# Designing a minibinder against ImpM

The target is the type VI secretion system protein ImpM from Caballeronia.

Target sequence: MGYYGKVRTHGDFVTRGFSPAFVARWDDWLQRGMVAARGRLGDAWLSHYLVMPVWCFALGAGVVDEHAYAGVLSPGLDAVGRYFPFAIAARIDDGAVPSRAWYGAAADLALSTLRGEFALAGFDARIEQFACDPVEGDRAKPRYAAQWWRLDASQRLSCDRLDSELFARLLVETDSVG

Starting binder sequence: HLDLPTVIALYQEKSIKNAKIYKEASKRIRDLQEANGDIDKITDPAKKQKLLDDMMDAIYEVAKKH

Modelled complex:
């Protein structure tokens, strides 16, 4: 179980439990994704970012690195008000996607980074204790290398890789769910 | 005085359960941006802070309504 992104208590990125290669690839994707979002959305980009939903994800082996991951992506900002998404993820075995309850608990952890009482040391202890549980539902292997969804939605956004346009699509999908 | 991260957390705790909540919040924030322009292009600190405060208030109102 690891994390990467910006939290309200710190003036720079925070990370734990990921390899340097994972962090570099994840950061590069989201840095390029933030640029793409500004290009695509122009004046509206911040209005989409501030209310972006928490996205659940399942990433197959080879999407970021040789491992598969399950986690959540939430809006983040640092102590000086710079925006960058916050992510929590666990390594998973191929085809071992966690339960809906696991994703709910991961989303609650990610959102706790925004609360006034947030402290990174206490959060690190919670991350250490957080475990992946068995898949409750369908065990069918995904057709796509990556899937993204909201906890309250049945539809999934599917893709084969983390390209620069994906993050902008995650922001625009919020508008199109209507 | 609530701050922006706290307001986002309150909103997200509601919106994670109900898609209508984030659609309403998205609409309100978009209307503010359309009326005031890109916040990154606002050079007057007082105008920039007022737009941020208005966005925060809109998000809080949506969270409180539900």
């Amino acid at each position: 179980m690891g994390y990467y992104g910006k939290v309200r208590t710190h003036g720079d990125f925070v990370t734990r439990g990921f390899s340097p290669a994972f962090v570099a690839r994840w950061d590069d994707w989201l840095q390029r994704g933030m640029v793409a979002a500004r290009g695509r959305l122009g004046d509206a980009w911040l209005s989409h970012y501030l209310v972006m939903p928490v996205w659940c994800f399942a990433l197959g082996a080879g999407v970021v690195d040789e491992h598969a991951y399950a986690g959540v992506l939430s809006p983040g900002l640092d102590a000086v008000g710079r925006y960058f998404p916050f992510a929590i993820a666990a390594r998973i075995d191929d085809g071992a996607v966690p339960s809906r309850a696991w994703y709910g608990a991961a989303a609650d952890l990610a959102l706790s980074t925004l609360r006034g009482e947030f402290a990174l040391a206490g959060f690190d202890a919670r991350i250490e204790q957080f475990a992946c549980d068995p898949v409750e539902g369908d065990r069918a292997k995904p057709r796509y290398a990556a899937q993204w969804w909201r906890l309250d939605a049945s539809q999934r956004l599917s893709c084969d890789r983390l390209d620069s346009e994906l993050f902008a699509r995650l922001l625009v999908e919020t508008d199109s769910v209507g | 005085h609530l701050d922006l991260p706290t307001v986002i957390a309150l909103y997200q705790e509601k919106s994670i359960k109900n898609a209508k909540i984030y659609k309403e919040a998205s609409k309100r924030i978009r209307d503010l941006q359309e009326a005031n322009g890109d916040i990154d292009k606002i050079t007057d600190p007082a105008k920039k802070q007022k737009l941020l405060d208005d966005m925060m208030d809109a998000i809080y109102e949506v969270a409180k309504k539900h």

All structures and binding effects described here are computed predictions, and none has been measured.

## The first two helices and their loops

Problem: In round 1, the reference (the best design so far) is the starting binder. What happens when its helix 2 takes two mutations, tyrosine 22 to aspartate and alanine 25 to glutamate?

Solution: Predicted binding is weaker, so the reference stands. Binder Tyr22 rests against target Thr174, and Ala25 against target Val51, but neither replacement keeps a steady contact and the binder adopts a different pose. Carboxylates are costly to bury and probably suit these spots poorly, though the pair leaves each one's share unknown.

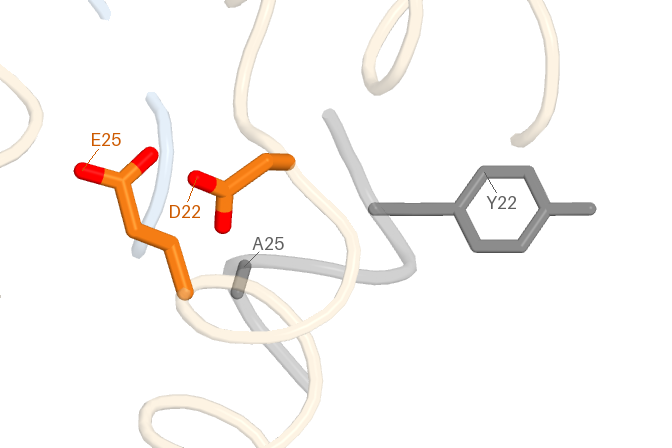
Tyrosine 22 to aspartate and alanine 25 to glutamate are shown with the old binder laid onto the new pose, old side chains in gray and new in orange; target residues, blue in the close-ups, are too distant to appear here. Dashes in these pictures mark polar contacts in a single prediction; the description keeps to bonds found in a majority of the models.

Problem: Round 2 changes tyrosine 11 to phenylalanine in helix 1. How does the binder respond?

Solution: Predicted affinity is about the same, and the mutation is not kept. Tyr11 both leans on target Val51 and hydrogen-bonds to its backbone. Phenylalanine, lacking the hydroxyl, keeps only the packing. Elsewhere, binder Ile29 gains target Leu50, while binder Ala19 and Tyr22 lose their links to target Asp152 and Thr174. The hydroxyl appears dispensable.

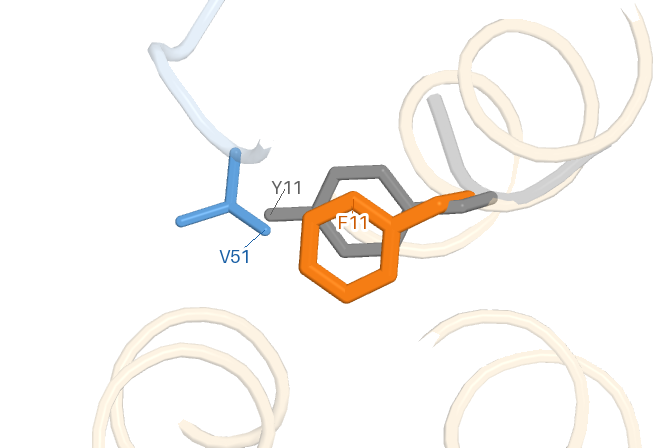
Tyrosine 11 to phenylalanine is shown beside target Val51.

Problem: Round 3 alters two loops, with asparagine 18 to histidine and aspartate 38 to glutamate. What follows?

Solution: The variant is far less likely to bind, by the model, and is dropped. In the reference, binder Asn18 grazes target Asp152, and binder Asp38 lies against the like-charged target Asp43. The variant cannot be placed on the target with confidence, so there are no new contacts to explain the result or single out either mutation.

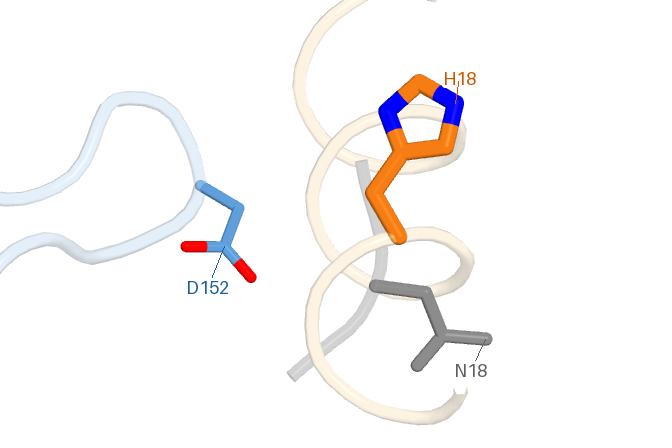
Asparagine 18 to histidine is shown near target Asp152, with the variant laid onto the earlier design's pose.

Problem: Round 4 combines histidine 1 to glutamine, at the binder's N-terminus, with alanine 19 to proline, at the start of helix 2. How does the pair fare?

Solution: Predicted binding is stronger, and this design becomes the reference. Position 1 has no lasting target contact before or after. The backbone hydrogen bond from Ala19 to target Asp152 gives way to a proline ring resting on that residue. Binder Tyr22 gains a hydrogen bond to target His48, while binder Tyr11 loses its bond to the target's Val51 backbone. Proline often suits a helix's first turn and may steady this one, but neither mutation is tested alone.

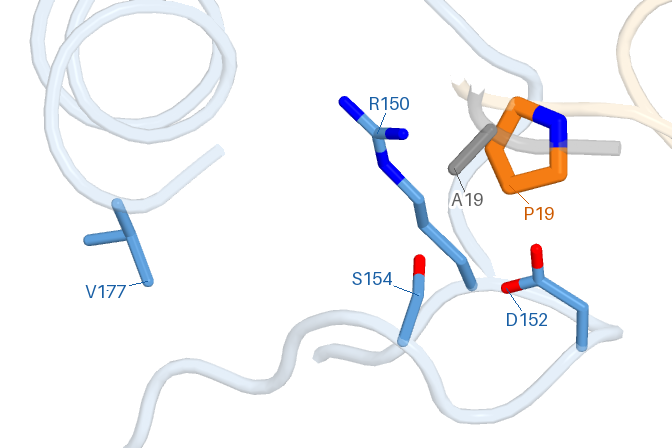
Alanine 19 to proline is shown with target Arg150, Asp152, Ser154 and Val177.

## Helix 3 and its surroundings

Problem: What does leucine 52 to arginine, in helix 3, do in round 5?

Solution: It is predicted to impair binding and is discarded. Leu52 only brushes target Tyr83, and arginine makes similarly faint contact with target Gly81. Farther off, binder Asp38 leaves target Asp43, and binder Asp40 loses its hydrogen bond to target Trp45. Leucine may help position that binder loop in a way the long, charged arginine cannot.

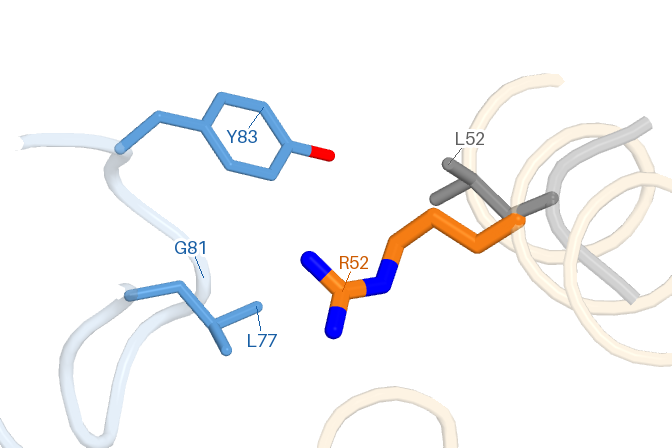
Leucine 52 to arginine is shown with target Leu77, Gly81 and Tyr83.

Problem: Round 6 pairs isoleucine 8 to threonine, in helix 1, with leucine 52 to phenylalanine. What is the result?

Solution: Predicted affinity is much lower, and neither mutation is kept. Thr8 still meets target Leu114, but with a smaller, more polar side chain. Phe52 reaches target Leu46, and binder Met56 reaches target Leu50. Meanwhile, binder Gln33, Ile39 and Asp40 lose interactions with target Asp43, Leu46 and Arg38, respectively. As with arginine, a larger residue at 52 may unsettle the loop, though poorer hydrophobic packing at position 8 could also be responsible.

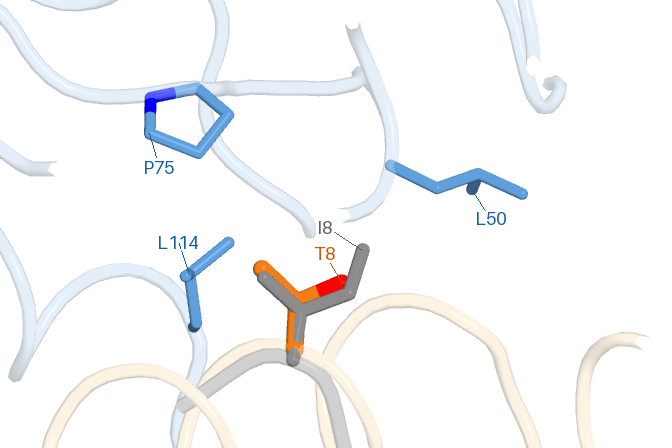
Isoleucine 8 to threonine is shown with target Leu50, Pro75 and Leu114.

Problem: In round 7, the loop before helix 3 receives aspartate 40 to proline. How does this compare with the reference?

Solution: The variant is expected to be a weaker binder and is set aside. Asp40 forms a salt bridge with target Arg38 and a hydrogen bond with target Trp45, whereas proline simply lies against target Gly42. The pose shifts: helix 1 picks up contacts, but binder Gln33 and Asp38 part from target Asp43. Losing the carboxylate and constraining the loop are both plausible causes.

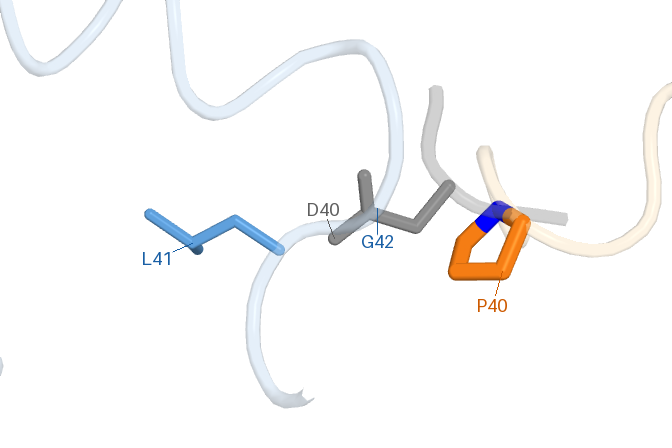
Aspartate 40 to proline is shown near target Leu41 and Gly42, with the old binder laid onto the new pose.

## Helix 2 and the polar rim

Problem: Round 8 changes isoleucine 29 to leucine in helix 2. What effect does this have?

Solution: Predicted binding is much stronger, and Leu29 is carried forward in the new reference. Isoleucine touches target Ser47 and Leu50. Leucine keeps both, extends to target Val51 and adds a hydrogen bond from its own backbone to Ser47. The two side chains are isomers, so shape is the likely explanation: branching farther from the backbone suits a helix and may let it sit more snugly against the target.

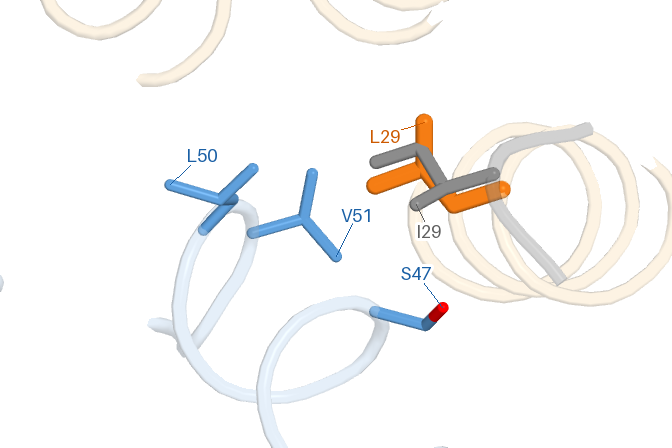
Isoleucine 29 to leucine is shown with target Ser47, Leu50 and Val51.

Problem: Round 9 brings threonine 6 to valine in helix 1 and aspartate 40 to glutamate in the loop. Where does that leave the design?

Solution: Predicted affinity is essentially unchanged, so the reference stays. Thr6 hydrogen-bonds to target Arg8 and, backbone to backbone, to target Leu114; valine instead leans on target Arg115. Glu40 preserves the hydrogen bond to target Trp45, lies against it and forms a salt bridge with target Arg38 that Asp40 lacks in this reference. The effects may cancel, or both may be small.

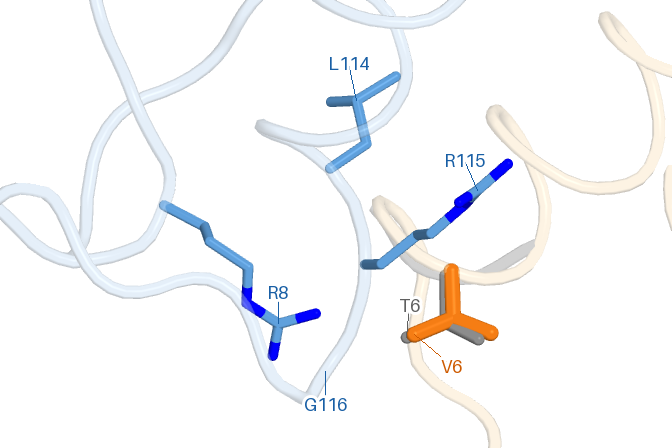
Threonine 6 to valine is shown with target Arg8, Leu114, Arg115 and Gly116.

Problem: What comes of round 10's two loop mutations, lysine 17 to tyrosine and aspartate 38 to asparagine?

Solution: The variant is about as likely to bind, by the model, and is not adopted. Lys17 has no stable partner, and tyrosine only skims target Gly104, Asp108 and Asp152. Asn38 replaces the like-charge pairing with target Asp43 with a hydrogen bond. That looks favorable, but hydrogen bonds from binder Tyr22 and Leu29 disappear and may offset it.

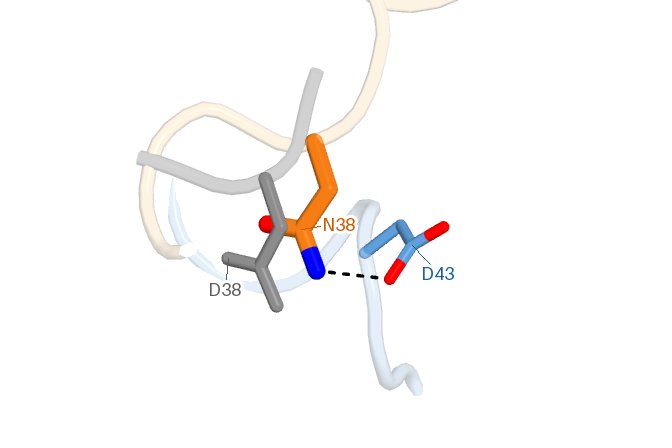
Aspartate 38 to asparagine is shown beside target Asp43.

## Along helix 1

Problem: Round 11 changes isoleucine 16 to tyrosine at the end of helix 1. How does the design fare?

Solution: Predicted binding is weaker, and Ile16 stays. Isoleucine sits against target Leu151. Tyrosine keeps that contact, adds target Ala107 and Leu111, and hydrogen-bonds to target Asp108. However, binder Thr6 loses its backbone bond to target Leu114, and binder Tyr22 loses its bonds to target His48 and Leu171. The bulky ring may nudge the binder out of its fit, so a residue can touch more of the target without helping.

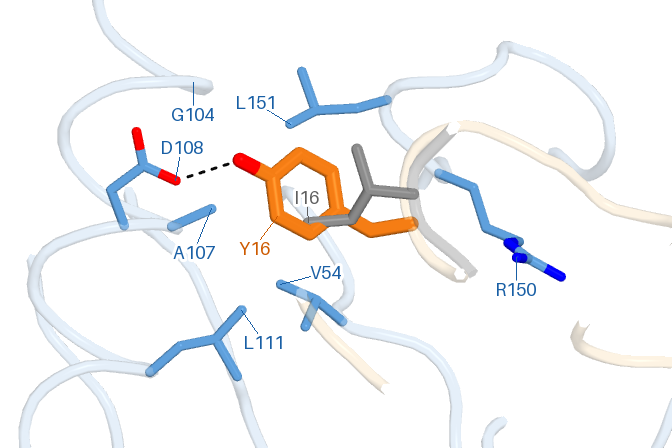
Isoleucine 16 to tyrosine is shown with target residues including Ala107, Asp108, Leu111 and Leu151.

Problem: At the other end of the helix, round 12 introduces leucine 4 to lysine. What happens?

Solution: Predicted affinity is lower, and the reference is retained. Leu4 lightly touches target Leu50, Leu77 and Tyr83. Lysine lies along Leu77 and hydrogen-bonds to Tyr83, while binder Ala25 loses target Val51 and binder Leu29 loses its bond to target Ser47. Placing a charge in these largely nonpolar surroundings probably costs more than the new bond returns.

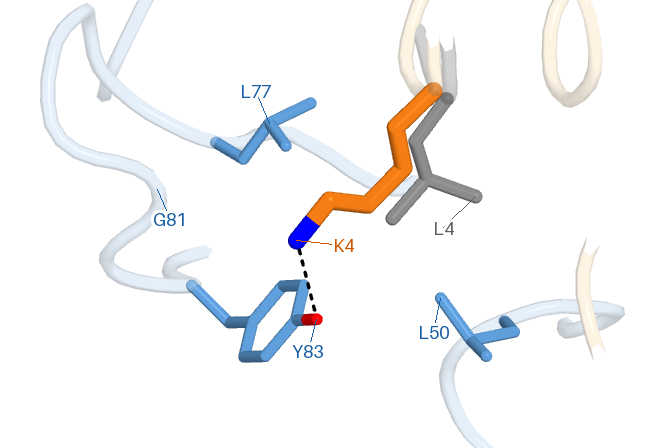
Leucine 4 to lysine is shown with target Leu50, Leu77, Gly81 and Tyr83.

Problem: Round 13 revisits tyrosine 11 to phenylalanine, now in a binder carrying Gln1, Pro19 and Leu29. What is the outcome in this setting?

Solution: Predicted binding again holds steady, and tyrosine remains. Either ring rests on target Val51, and in this reference Tyr11 has no hydrogen bond to lose. Binder Tyr22 trades its hydrogen bonds for packing against target Pro53 and Arg150. Both tests suggest that the hydroxyl at position 11 matters little.

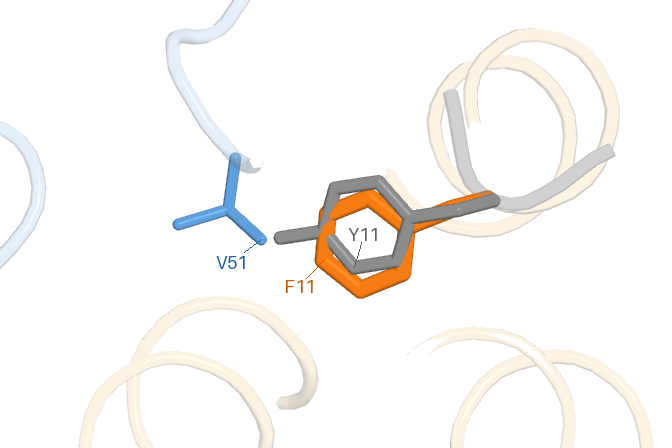
Tyrosine 11 to phenylalanine is shown against target Val51.

## Helix 2 and the edges of the interface

Problem: How does lysine 23 to arginine, in helix 2, affect the binder in round 14?

Solution: It leaves predicted affinity about level and is not kept. Lysine grazes target Glu173, and arginine grazes target Asp175 and Ser176. Both are positive and near acidic residues, yet neither forms a steady salt bridge, which may be why the exchange matters so little.

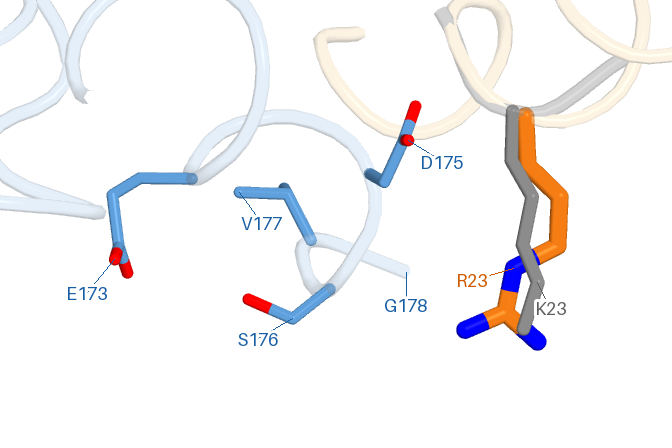
Lysine 23 to arginine is shown with target Glu173 and Asp175 through Gly178.

Problem: Round 15 joins leucine 4 to methionine, in helix 1, with leucine 29 to glutamine, in helix 2. What do they do together?

Solution: The variant is expected to bind about as well as the reference, which stays. Met4 turns a glancing contact with target Leu50 into real packing. Gln29 keeps target Ser47 and Val51 but gives up Leu50 and the backbone hydrogen bond. Methionine may compensate, or glutamine, which also has no branch next to the backbone, may fit adequately. Position 29 therefore need not be strictly hydrophobic.

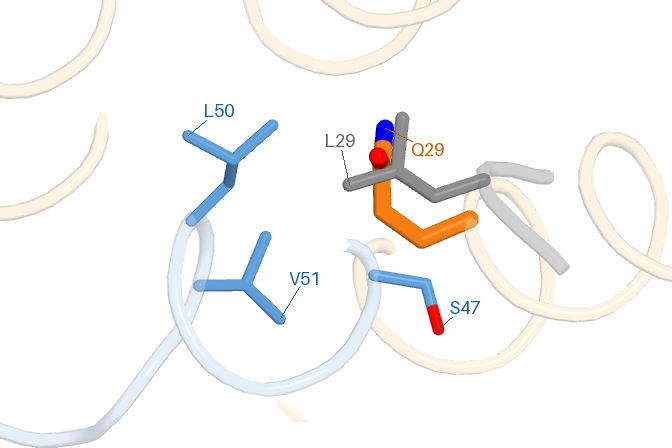
Leucine 29 to glutamine is shown with target Ser47, Leu50 and Val51.

Problem: Round 16 changes aspartate 3 to glutamate, just before helix 1. What is the effect?

Solution: No real change in binding is predicted, and Asp3 stays. Both acids form a salt bridge with target Arg8, although binder Ala25 slips off target Val51 in the variant. The flexible arginine can apparently accommodate either length.

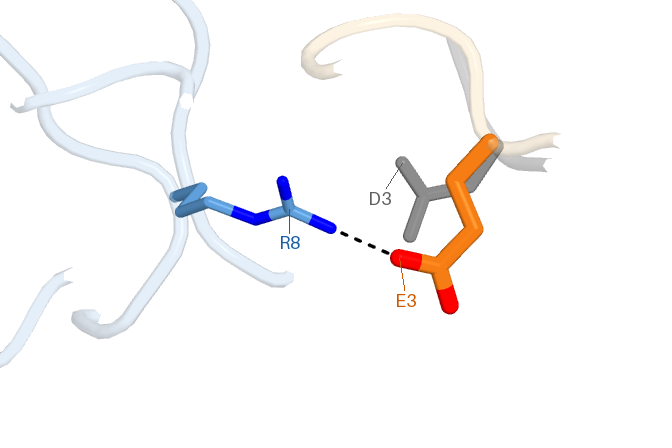
Aspartate 3 to glutamate is shown beside target Arg8.

Problem: Round 17 reverses a loop charge with lysine 41 to glutamate. How does the binder respond?

Solution: Predicted affinity stays much the same, and the mutation is left out. Lys41 forms a salt bridge with target Asp43 in the starting design, but in the present reference it has no consistent target contact, and neither does glutamate. Its charge probably counts for little once it is unpaired.

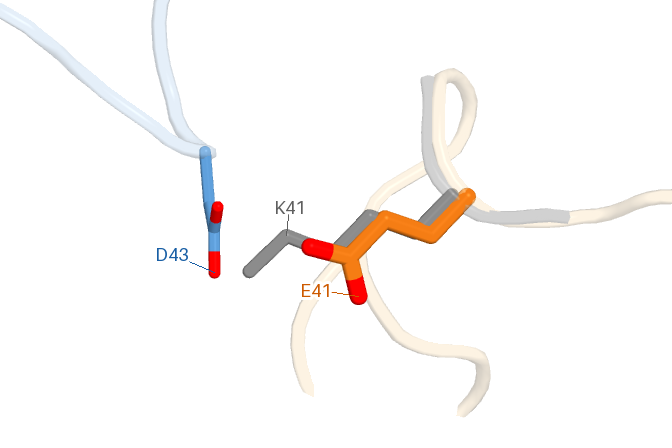
Lysine 41 to glutamate is shown with target Asp43.

Problem: What does round 18's glutamine 33 to leucine, toward the end of helix 2, do?

Solution: It is predicted to improve binding, and the variant becomes the reference. Gln33 lies against target Asp43, whereas leucine settles onto target Ser47 and Leu50. Binder Leu4 and Ile8 also close on Leu50, and binder Tyr11 regains its bond to the target's Val51 backbone. Gathering nonpolar side chains around Leu50 seems to outweigh the losses, which include the contacts of binder Thr6 and Ile8 with target Leu114.

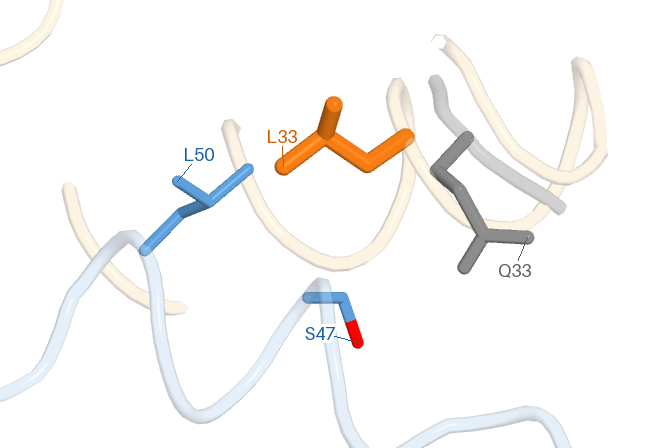
Glutamine 33 to leucine is shown with target Ser47 and Leu50, with the old binder laid onto the new pose.

## The whole interface

The best design overall comes from round 18 and carries Gln1, Pro19, Leu29 and Leu33. Its predicted binding is much stronger than that of the starting design, and its interface is modelled with confidence.

Final binder sequence: QLDLPTVIALYQEKSIKNPKIYKEASKRLRDLLEANGDIDKITDPAKKQKLLDDMMDAIYEVAKKH

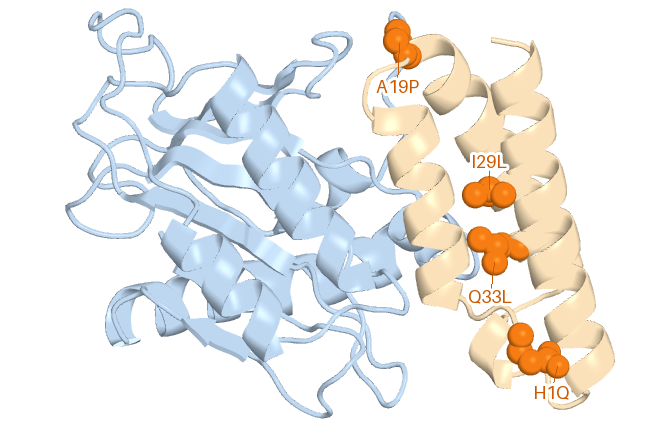
The whole final complex is shown with the target in pale blue, the binder in pale orange and the side chains that differ from the start as orange spheres.

The predictions favor close coverage of the target helix bearing Ser47, Leu50 and Val51. Binder Leu29 and Leu33 each raise predicted affinity as single mutations. They are joined by nonpolar residues at binder positions 4 and 8 and by an aromatic ring, with or without a hydroxyl, at 11. Along helix 1, binder Pro5 and Ala9 cover target Leu114, Gln12 hydrogen-bonds to the target's Met52 backbone, and the compact Ile16 meets target Val54 and Leu151. Binder Pro19, tested only alongside Gln1, rests on target Asp152, and binder Tyr22 on target Pro53 and Arg150.

At the rim, the modelled interface pairs an acid of either length at binder position 3 with target Arg8, and binder Glu13 with target Arg115. An acid also suits binder position 40, which ends up hydrogen-bonded to target Tyr83. Binder positions 23 and 41 tolerate the swaps tried.

The predictions disfavor lysine at binder position 4, tyrosine at 16, proline at 40 and arginine at 52. They also disfavor three pairs whose members cannot be judged separately: Asp22 with Glu25, His18 with Glu38, and Thr8 with Phe52. Overall, they favor side chains shaped to fit around target Leu50 and Val51 over added bulk or extra polar contacts at the edges.